# Side-chain swaps in a nanobody against a Campylobacter protein

A lone arginine stands out in the site considered here, offering a positive charge and a long stem to pack against, beside a helical surface with exposed methionines. The target is a formyltransferase domain-containing protein from Campylobacter, possibly just one domain of it.

Target sequence: MNEVKEIFVSIGRDDINESMGSLLSCGVIDSMDIMALVSAIENRYKKSLDAQFITRDSFESFEAIKDMIDRAFGS

Starting nanobody: QLQLVESGGGLVQAGGSMRLSCAASGSIFDAAIGWHRQAPGKQRELVAAIYGGFSYYDDSVKGRFTISRDNTKNTVYLQMNSLKVEDTAVYYCARWEFIGYRLHRYWGQGTQVTVSS

The two are predicted to dock like this:
């Protein structure tokens, strides 16, 4: 199971899957979803997600989210 | 310069109710506003958020807490019912908005909520 999928499920968005793109730019998710996603990510990894890593591009796909996590937390 | 001021916290018995207020110095119309809380020894965590006409709630507070806003007063409220000892925390109001490409986050100073058994 993709850890990004688990994160979306944890915030009540089990309707989002890895085949989707343009999540933020097409309005599939909004700033409130981003707030919830960031909180879920921080809880899962027990680390703070610095705002410098959070951009409009960071939440456009599962790949973008995973890349942001890797850049922010190192691995 | 944007300011967020929380108020309404205090001591309440378990099972009781409390309403928190977050007054913003500017318009909140196009911003995501959230209530976060931080209990001693824990990470700050999102409790509820509002954006436009839509609301988000953490599972731990669904059915007990209600977030709302009054755009004429630039104020966001968190109505907390059926309070539990586990709800004890400092509650922070936060505004999240994209200014161009980057996310900007603004935090209030926090208000203490203590739930006694």
């Amino acid at each position: 199971m993709n850890e990004v999928k688990e994160i979306f499920v944890s915030i009540g968005r089990d309707d989002i899957n890895e085949s989707m793109g343009s999540l933020l730019s097409c309005g599939v998710i909004d700033s409130m979803d981003i707030m919830a996603l960031v909180s879920a990510i921080e809880n899962r990894y027990k680390k703070s997600l610095d705002a410098q890593f959070i951009t409009r591009d960071s939440f456009e796909s599962f790949e973008a989210i995973k890349d942001m996590i890797d850049r922010a937390f190192g691995s | 310069q944007l300011q967020l001021v929380e108020s309404g916290g205090g001591l309440v018995q378990a099972g009781g109710s409390m309403r928190l207020s977050c007054a913003a110095s500017g318009s909140i119309f196009d911003a995501a506003i959230g209530w976060h809380r931080q209990a001693p020894g824990k990470q700050r965590e999102l409790v509820a958020a509002i954006y436009g006409g839509f609301s988000y709630y953490d599972d731990s507070v669904k059915g007990r807490f209600t977030i709302s806003r009054d755009n004429t007063k630039n104020t966001v409220y968190l109505q907390m019912n059926s309070l539990k000892v586990e709800d004890t925390a400092v509650y922070y109001c936060a505004r999240w908005e994209f200014i161009g490409y980057r996310l900007h986050r603004y935090w209030g100073q926090g208000t203490q909520v203590t739930v006694s058994s």

Every effect described rests on a model's rating of a predicted interface, so structures and outcomes alike are computed, not measured. Numbering is sequential along each chain, without an antibody scheme, and residues belong to the binder unless assigned to the target.

Initially, CDR2 covers target Met32, framework Leu46 lies against target Met35 and Ala36, and CDR3 runs along target Gln52 to Asp57. Each trial applies script-chosen swaps to the best design so far.

## Trial 1: alanine 49 to methionine, tyrosine 101 to asparagine

Ala49 in CDR2 touches target Met32, while Tyr101 in CDR3 rests on target Thr55 and hydrogen-bonds to target Asp57 and the Arg56 backbone. The predicted effect is negative, and both swaps are dropped. No reliable pose emerges, so crowding by the longer methionine is only a conjecture.

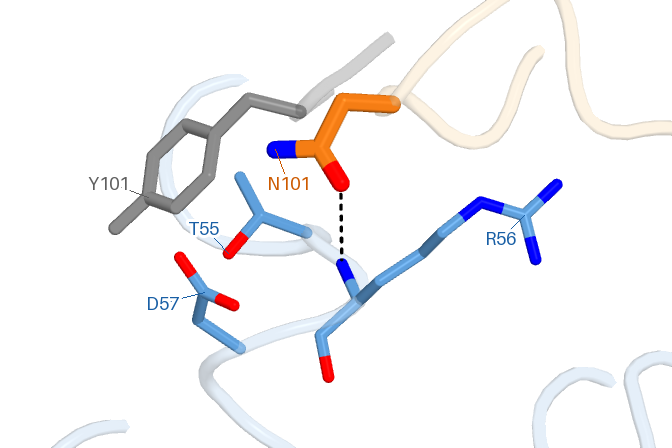
Tyrosine 101 to asparagine, with the old side chain gray, the new one orange, and target Thr55, Arg56 and Asp57 blue. The close-ups each come from a single predicted structure, whose polar contacts are dashed; a bond that most other predictions lack is treated as absent in the text.

## Trial 2: tyrosine 51 to phenylalanine, tyrosine 56 to tryptophan

In CDR2, Tyr51 contacts target Asp30 and Met32, and Tyr56 contacts target Ile11, Met32 and Ala36. The variant scores below the start and is discarded. Its placement is too uncertain to interpret, although retaining aromatic rings is evidently insufficient.

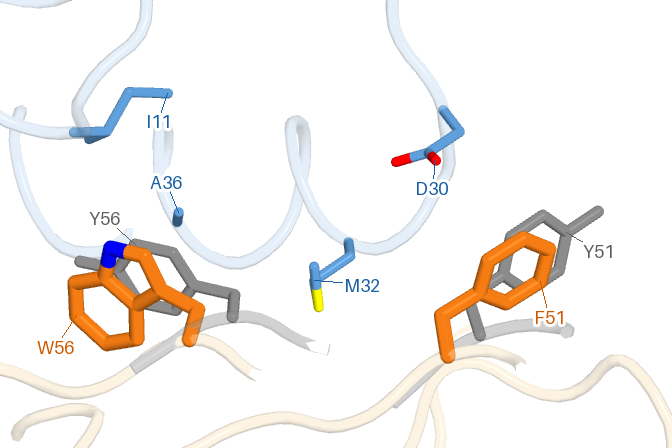
Tyrosine 51 to phenylalanine and tyrosine 56 to tryptophan, with target Ile11, Asp30, Met32 and Ala36.

## Trial 3: tyrosine 51 to lysine, arginine 102 to phenylalanine

Tyr51 lies against target Asp30 and Met32, and Arg102 in CDR3 hydrogen-bonds to the backbone of target Gln52. The pair is computed to be favorable and is carried forward. Lys51 forms a salt bridge with target Asp30, while Phe102 settles on target Thr55. Either charge pairing or the ring's nonpolar packing could account for the gain.

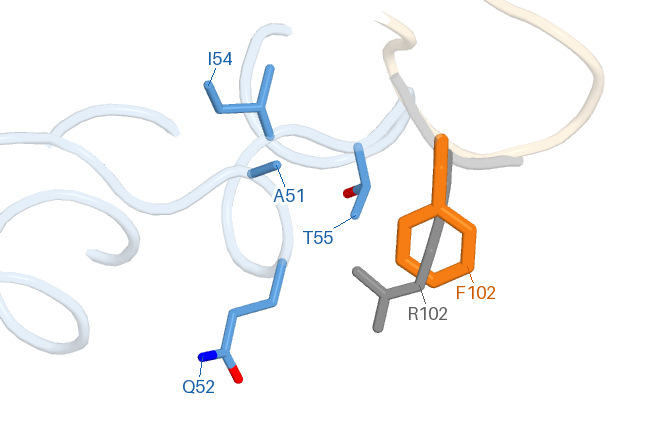
Arginine 102 to phenylalanine, with target Gln52 and Thr55.

## Trial 4: tyrosine 56 to leucine, arginine 105 to lysine

Tyr56 covers target Ile11 and Ala36, and Arg105 in CDR3 bonds to the backbone of target Leu49. The swaps are predicted to be damaging and are dropped. Lys105 preserves that hydrogen bond, but Leu56 reaches only target Met32, so losing the ring's reach may be the cost.

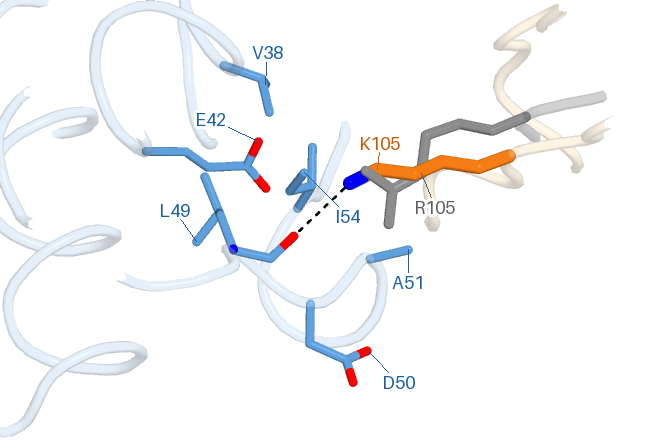
Arginine 105 to lysine, with target Glu42, Leu49 and Ala51.

## Trial 5: serine 55 to threonine, phenylalanine 98 to tryptophan, tyrosine 101 to aspartate

Ser55 in CDR2 grazes target Met32. In CDR3, Phe98 contacts target Leu24, Ile34, Thr55 and Arg56, and Tyr101 lies along target Thr55 to Asp57. The variant scores above the best design so far and replaces it. Asp101 forms a salt bridge with target Arg56, Trp98 leans on target Thr55 and Arg56, and Thr55 of the binder makes no lasting contact. An acid and a broad ring plausibly suit the arginine, though neither is tested alone.

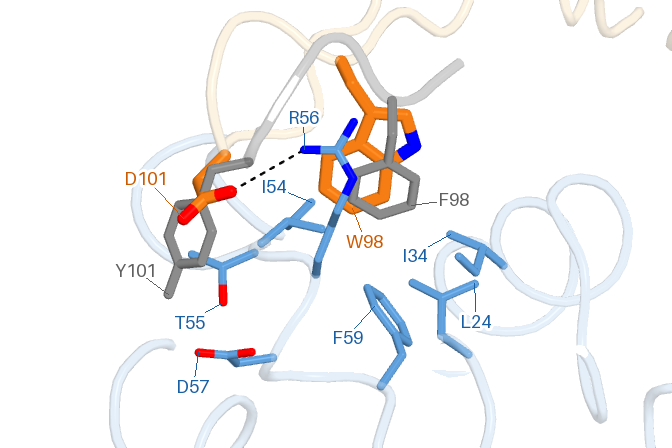
Phenylalanine 98 to tryptophan and tyrosine 101 to aspartate, with target Thr55, Arg56 and Asp57.

## Trial 6: lysine 51 to asparagine, tryptophan 96 to valine

Lys51 now touches target Ser31, and Trp96 in CDR3 covers target Met35 and Val38. The pair is predicted to be tolerated, with essentially no change, and is not adopted. Asn51 hydrogen-bonds to target Asp30, and Val96 still meets target Met35. Smaller residues may suffice, or a gain may offset a loss.

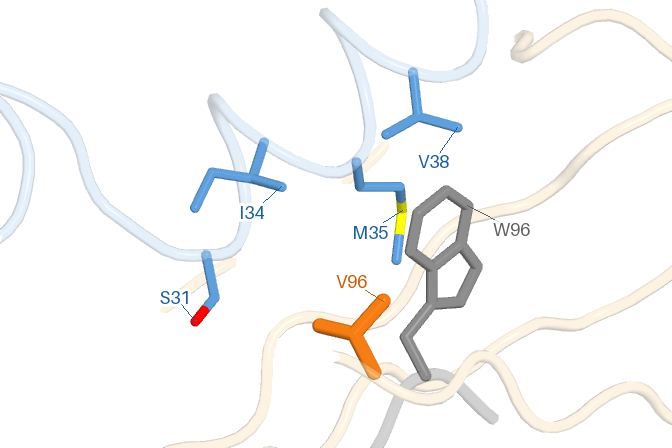
Tryptophan 96 to valine, with target Met35 and Val38.

## Trial 7: phenylalanine 54 to glycine, isoleucine 99 to valine

Phe54 in CDR2 only brushes target Met32, and Ile99 in CDR3 has no consistent partner. The predicted effect is positive, and both swaps stay. Neither position gains a contact, although Phe102 now reaches target Ala51. Any benefit is probably indirect, perhaps through loop shape.

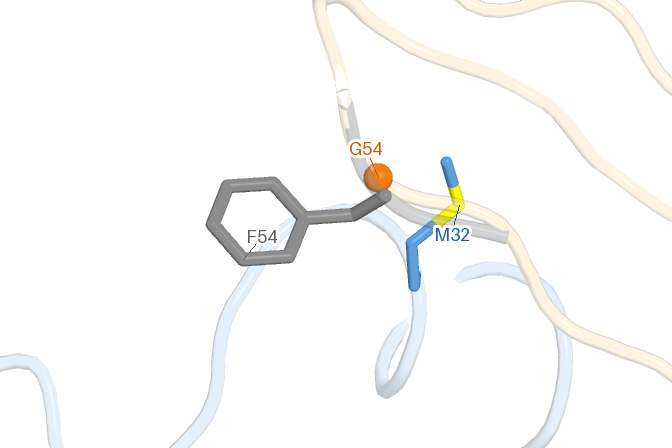
Phenylalanine 54 to glycine, with target Met32.

## Trial 8: tryptophan 98 to glutamine, aspartate 101 to glutamine

Trp98 rests on target Thr55 and Arg56, and Asp101 pairs with that arginine's charge. The result is computed to be unfavorable and is set aside. Both glutamines hydrogen-bond to target Arg56, Gln101 through its backbone, but the salt bridge and a backbone bond from Gly100 disappear. Neutral amides seem poor substitutes for a ring and a charge.

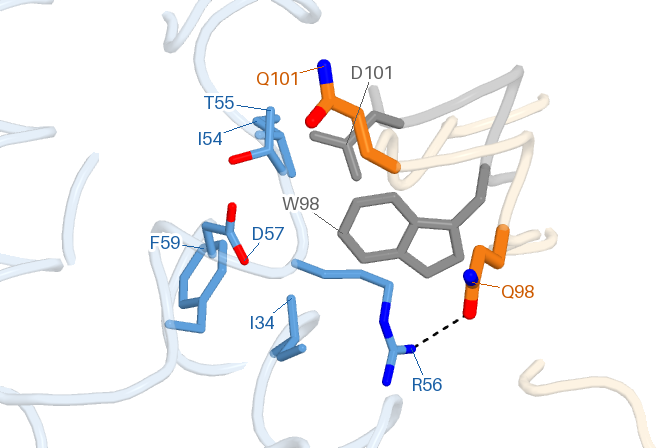
Tryptophan 98 and aspartate 101 each to glutamine, with target Thr55 and Arg56.

## Trial 9: lysine 51 to leucine, tyrosine 56 to isoleucine

Lys51 meets target Ser31, while Tyr56 spans target Met32 and Ala36. This variant scores far below the best design so far, which stands. Both new side chains touch only target Met32. Branched hydrocarbons probably serve neither the polar edge of this patch nor the breadth that tyrosine covers.

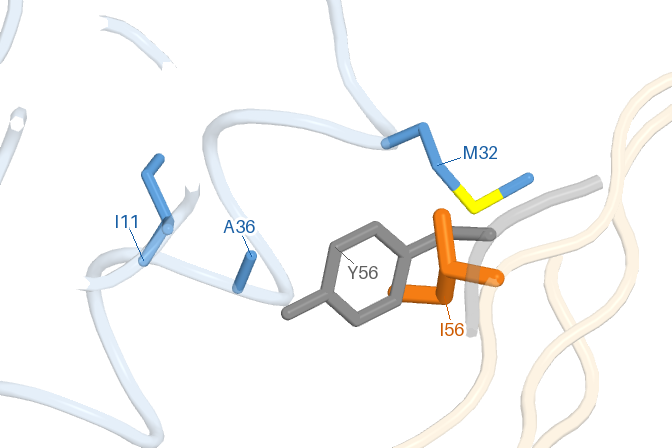
Tyrosine 56 to isoleucine, with target Ile11, Met32 and Ala36.

## Trial 10: lysine 51 to arginine, phenylalanine 102 to leucine

Lys51 adjoins target Ser31, and Phe102 lies across target Ala51, Gln52 and Thr55. The predicted effect is strongly negative, and neither swap is kept. Arg51 gains a salt bridge with target Asp30, but Leu102 retains only target Gln52. Loss of the flat ring is a likely cause, though the bulkier arginine may contribute.

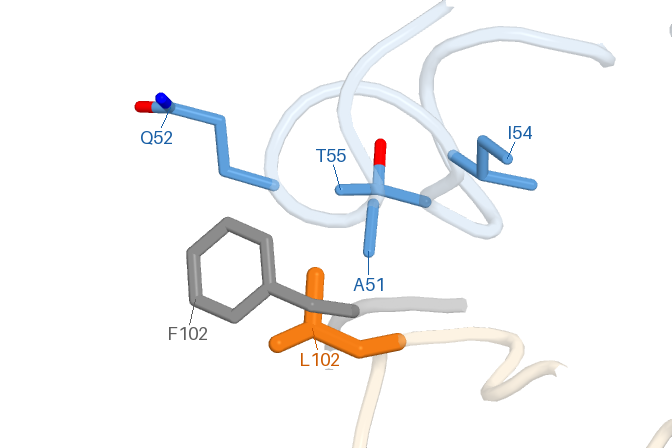
Phenylalanine 102 to leucine, with target Ala51, Gln52 and Thr55.

## Trial 11: tryptophan 98 to glutamate, histidine 104 to valine

Trp98 contacts target Thr55 and Arg56, and His104 in CDR3 touches target Ala51. The combination is computed to be unfavorable and is dropped. Glu98 forms a salt bridge with target Arg56, yet Gly100 loses its bond there and Val104 finds no regular partner. Extra charge may not compensate for lost packing.

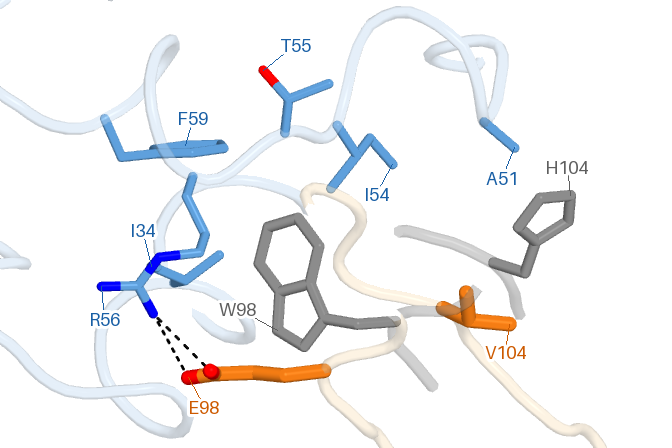
Tryptophan 98 to glutamate and histidine 104 to valine, with target Ala51, Thr55 and Arg56.

## Trial 12: tryptophan 96 to arginine, phenylalanine 102 to histidine

Trp96 sits on target Met35 and Val38, and Phe102 on target Ala51, Gln52 and Thr55. The swaps are predicted to be severely damaging and are rejected. Arg96 loses target Val38, and His102 loses target Ala51. Both put polar groups against largely nonpolar surface, where shedding water is probably costly.

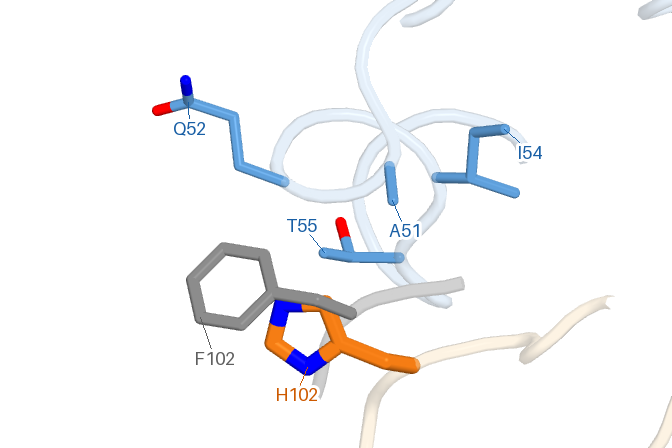
Phenylalanine 102 to histidine, with target Ala51, Gln52 and Thr55.

## Trial 13: isoleucine 33 to tryptophan, glycine 34 to leucine, phenylalanine 102 to leucine

Ile33 and Gly34 in CDR1 skim target Met35, while Phe102 spans target Ala51, Gln52 and Thr55. The variant scores far below the best design so far and is discarded. Trp33 makes no stable contact, Leu34 presses on target Met35, and Leu46 loses target Met35 and Ser39, suggesting that added bulk displaces the framework. Leu102 again reaches only target Gln52, which may also matter.

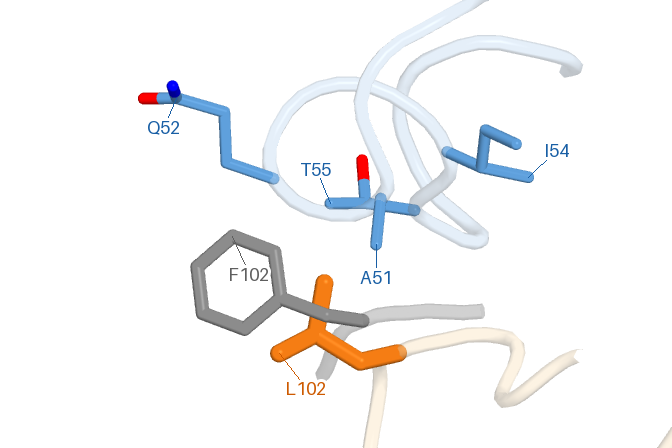
Phenylalanine 102 to leucine, with target Ala51, Gln52, Ile54 and Thr55.

## Trial 14: lysine 51 to phenylalanine, aspartate 101 to glutamine

Lys51 touches target Ser31, and Asp101 bridges to target Arg56. The predicted effect is negative, so both remain as they were. Phe51 spreads over target Asp30, Ser31 and Met32, while Gln101 holds target Arg56 only by the backbone. The added packing apparently fails to make up for the lost charges.

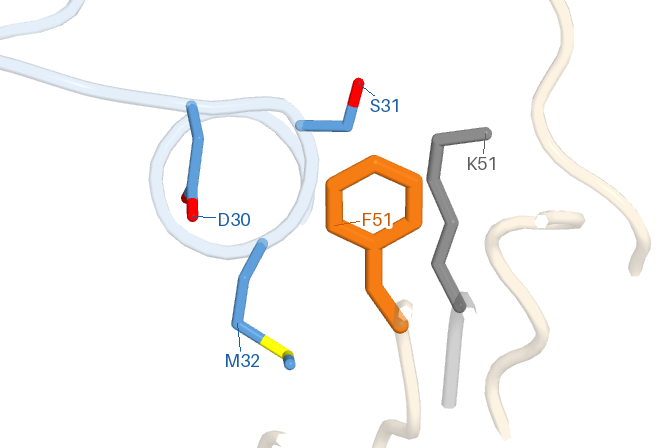
Lysine 51 to phenylalanine, with target Asp30, Ser31 and Met32.

## Trial 15: glycine 53 to aspartate, arginine 105 to alanine

Gly53 in CDR2 has no lasting contact, whereas Arg105 forms a salt bridge with target Glu42 and bonds to the target Leu49 backbone. The pair is predicted to be advantageous and is kept. Neither new residue steadily engages the target, but framework Gln43 gains target Lys47 and Ser48, and Tyr56 regains target Ile11. Removing the long arginine may let the binder settle differently.

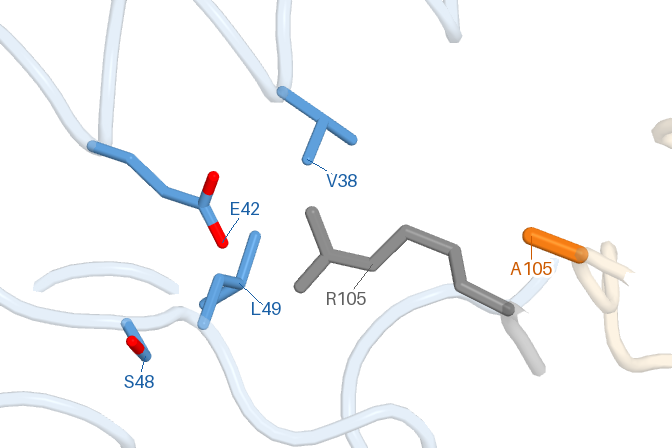
Arginine 105 to alanine, with target Glu42 and Leu49.

## Trial 16: phenylalanine 29 to arginine, histidine 104 to valine

Neither Phe29 in CDR1 nor His104 now touches the target consistently. The variant scores above the best design so far and is adopted. The new residues also lack steady partners, so contacts do not explain the gain.

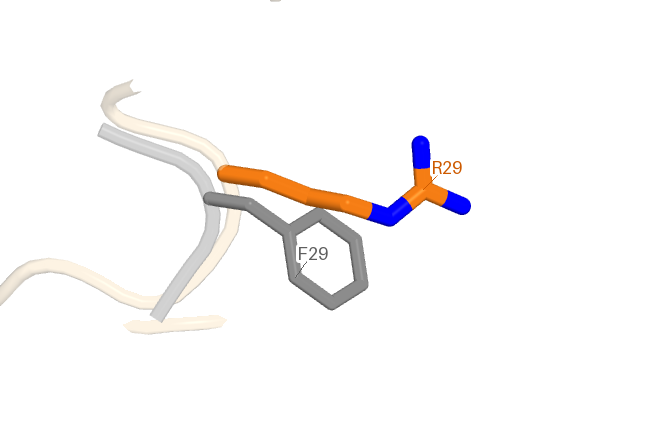
Phenylalanine 29 to arginine, with no target residue close enough to draw.

## The resulting design and what the target favors

The design from trial 16 is the best overall, scoring far above the start with a confidently predicted interface.

Final nanobody: QLQLVESGGGLVQAGGSMRLSCAASGSIRDAAIGWHRQAPGKQRELVAAIKGDGTYYDDSVKGRFTISRDNTKNTVYLQMNSLKVEDTAVYYCARWEWVGDFLVAYWGQGTQVTVSS

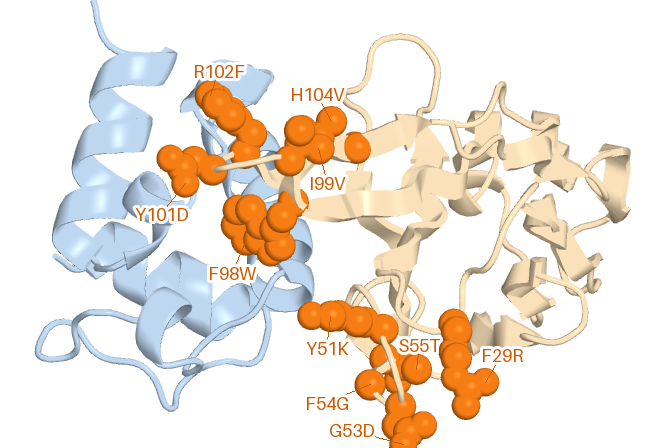
The final complex, with the target pale blue, the binder pale orange and side chains that differ from the start as orange spheres.

The predictions favor a CDR3 that meets target Arg56 with a broad aromatic ring at binder position 98 and an acid at 101. They also favor phenylalanine at 102, over target Gln52 and Thr55. Backbone hydrogen bonds hold the loop in place, from Gly100 and Asp101 to target Arg56 and from Leu103 to target Ile54.

Around target Met32 and Met35, the preferred design keeps Leu46, a small Ala49 and a nonpolar residue at 96. Tyr56 reaches target Ile11 and Ala36, and lysine, or perhaps asparagine, at 51 suits the polar edge near target Asp30 and Ser31. Gln43 adds framework contact with target Lys46 and Lys47, whereas the salt bridge from binder position 105 appears dispensable.

The predictions disfavor combinations that remove the rings at binder positions 56, 98 or 102, neutralize 101, put charge at 96 or add bulk at 33 and 34. Because all swaps are tested in groups, each of these preferences remains an inference.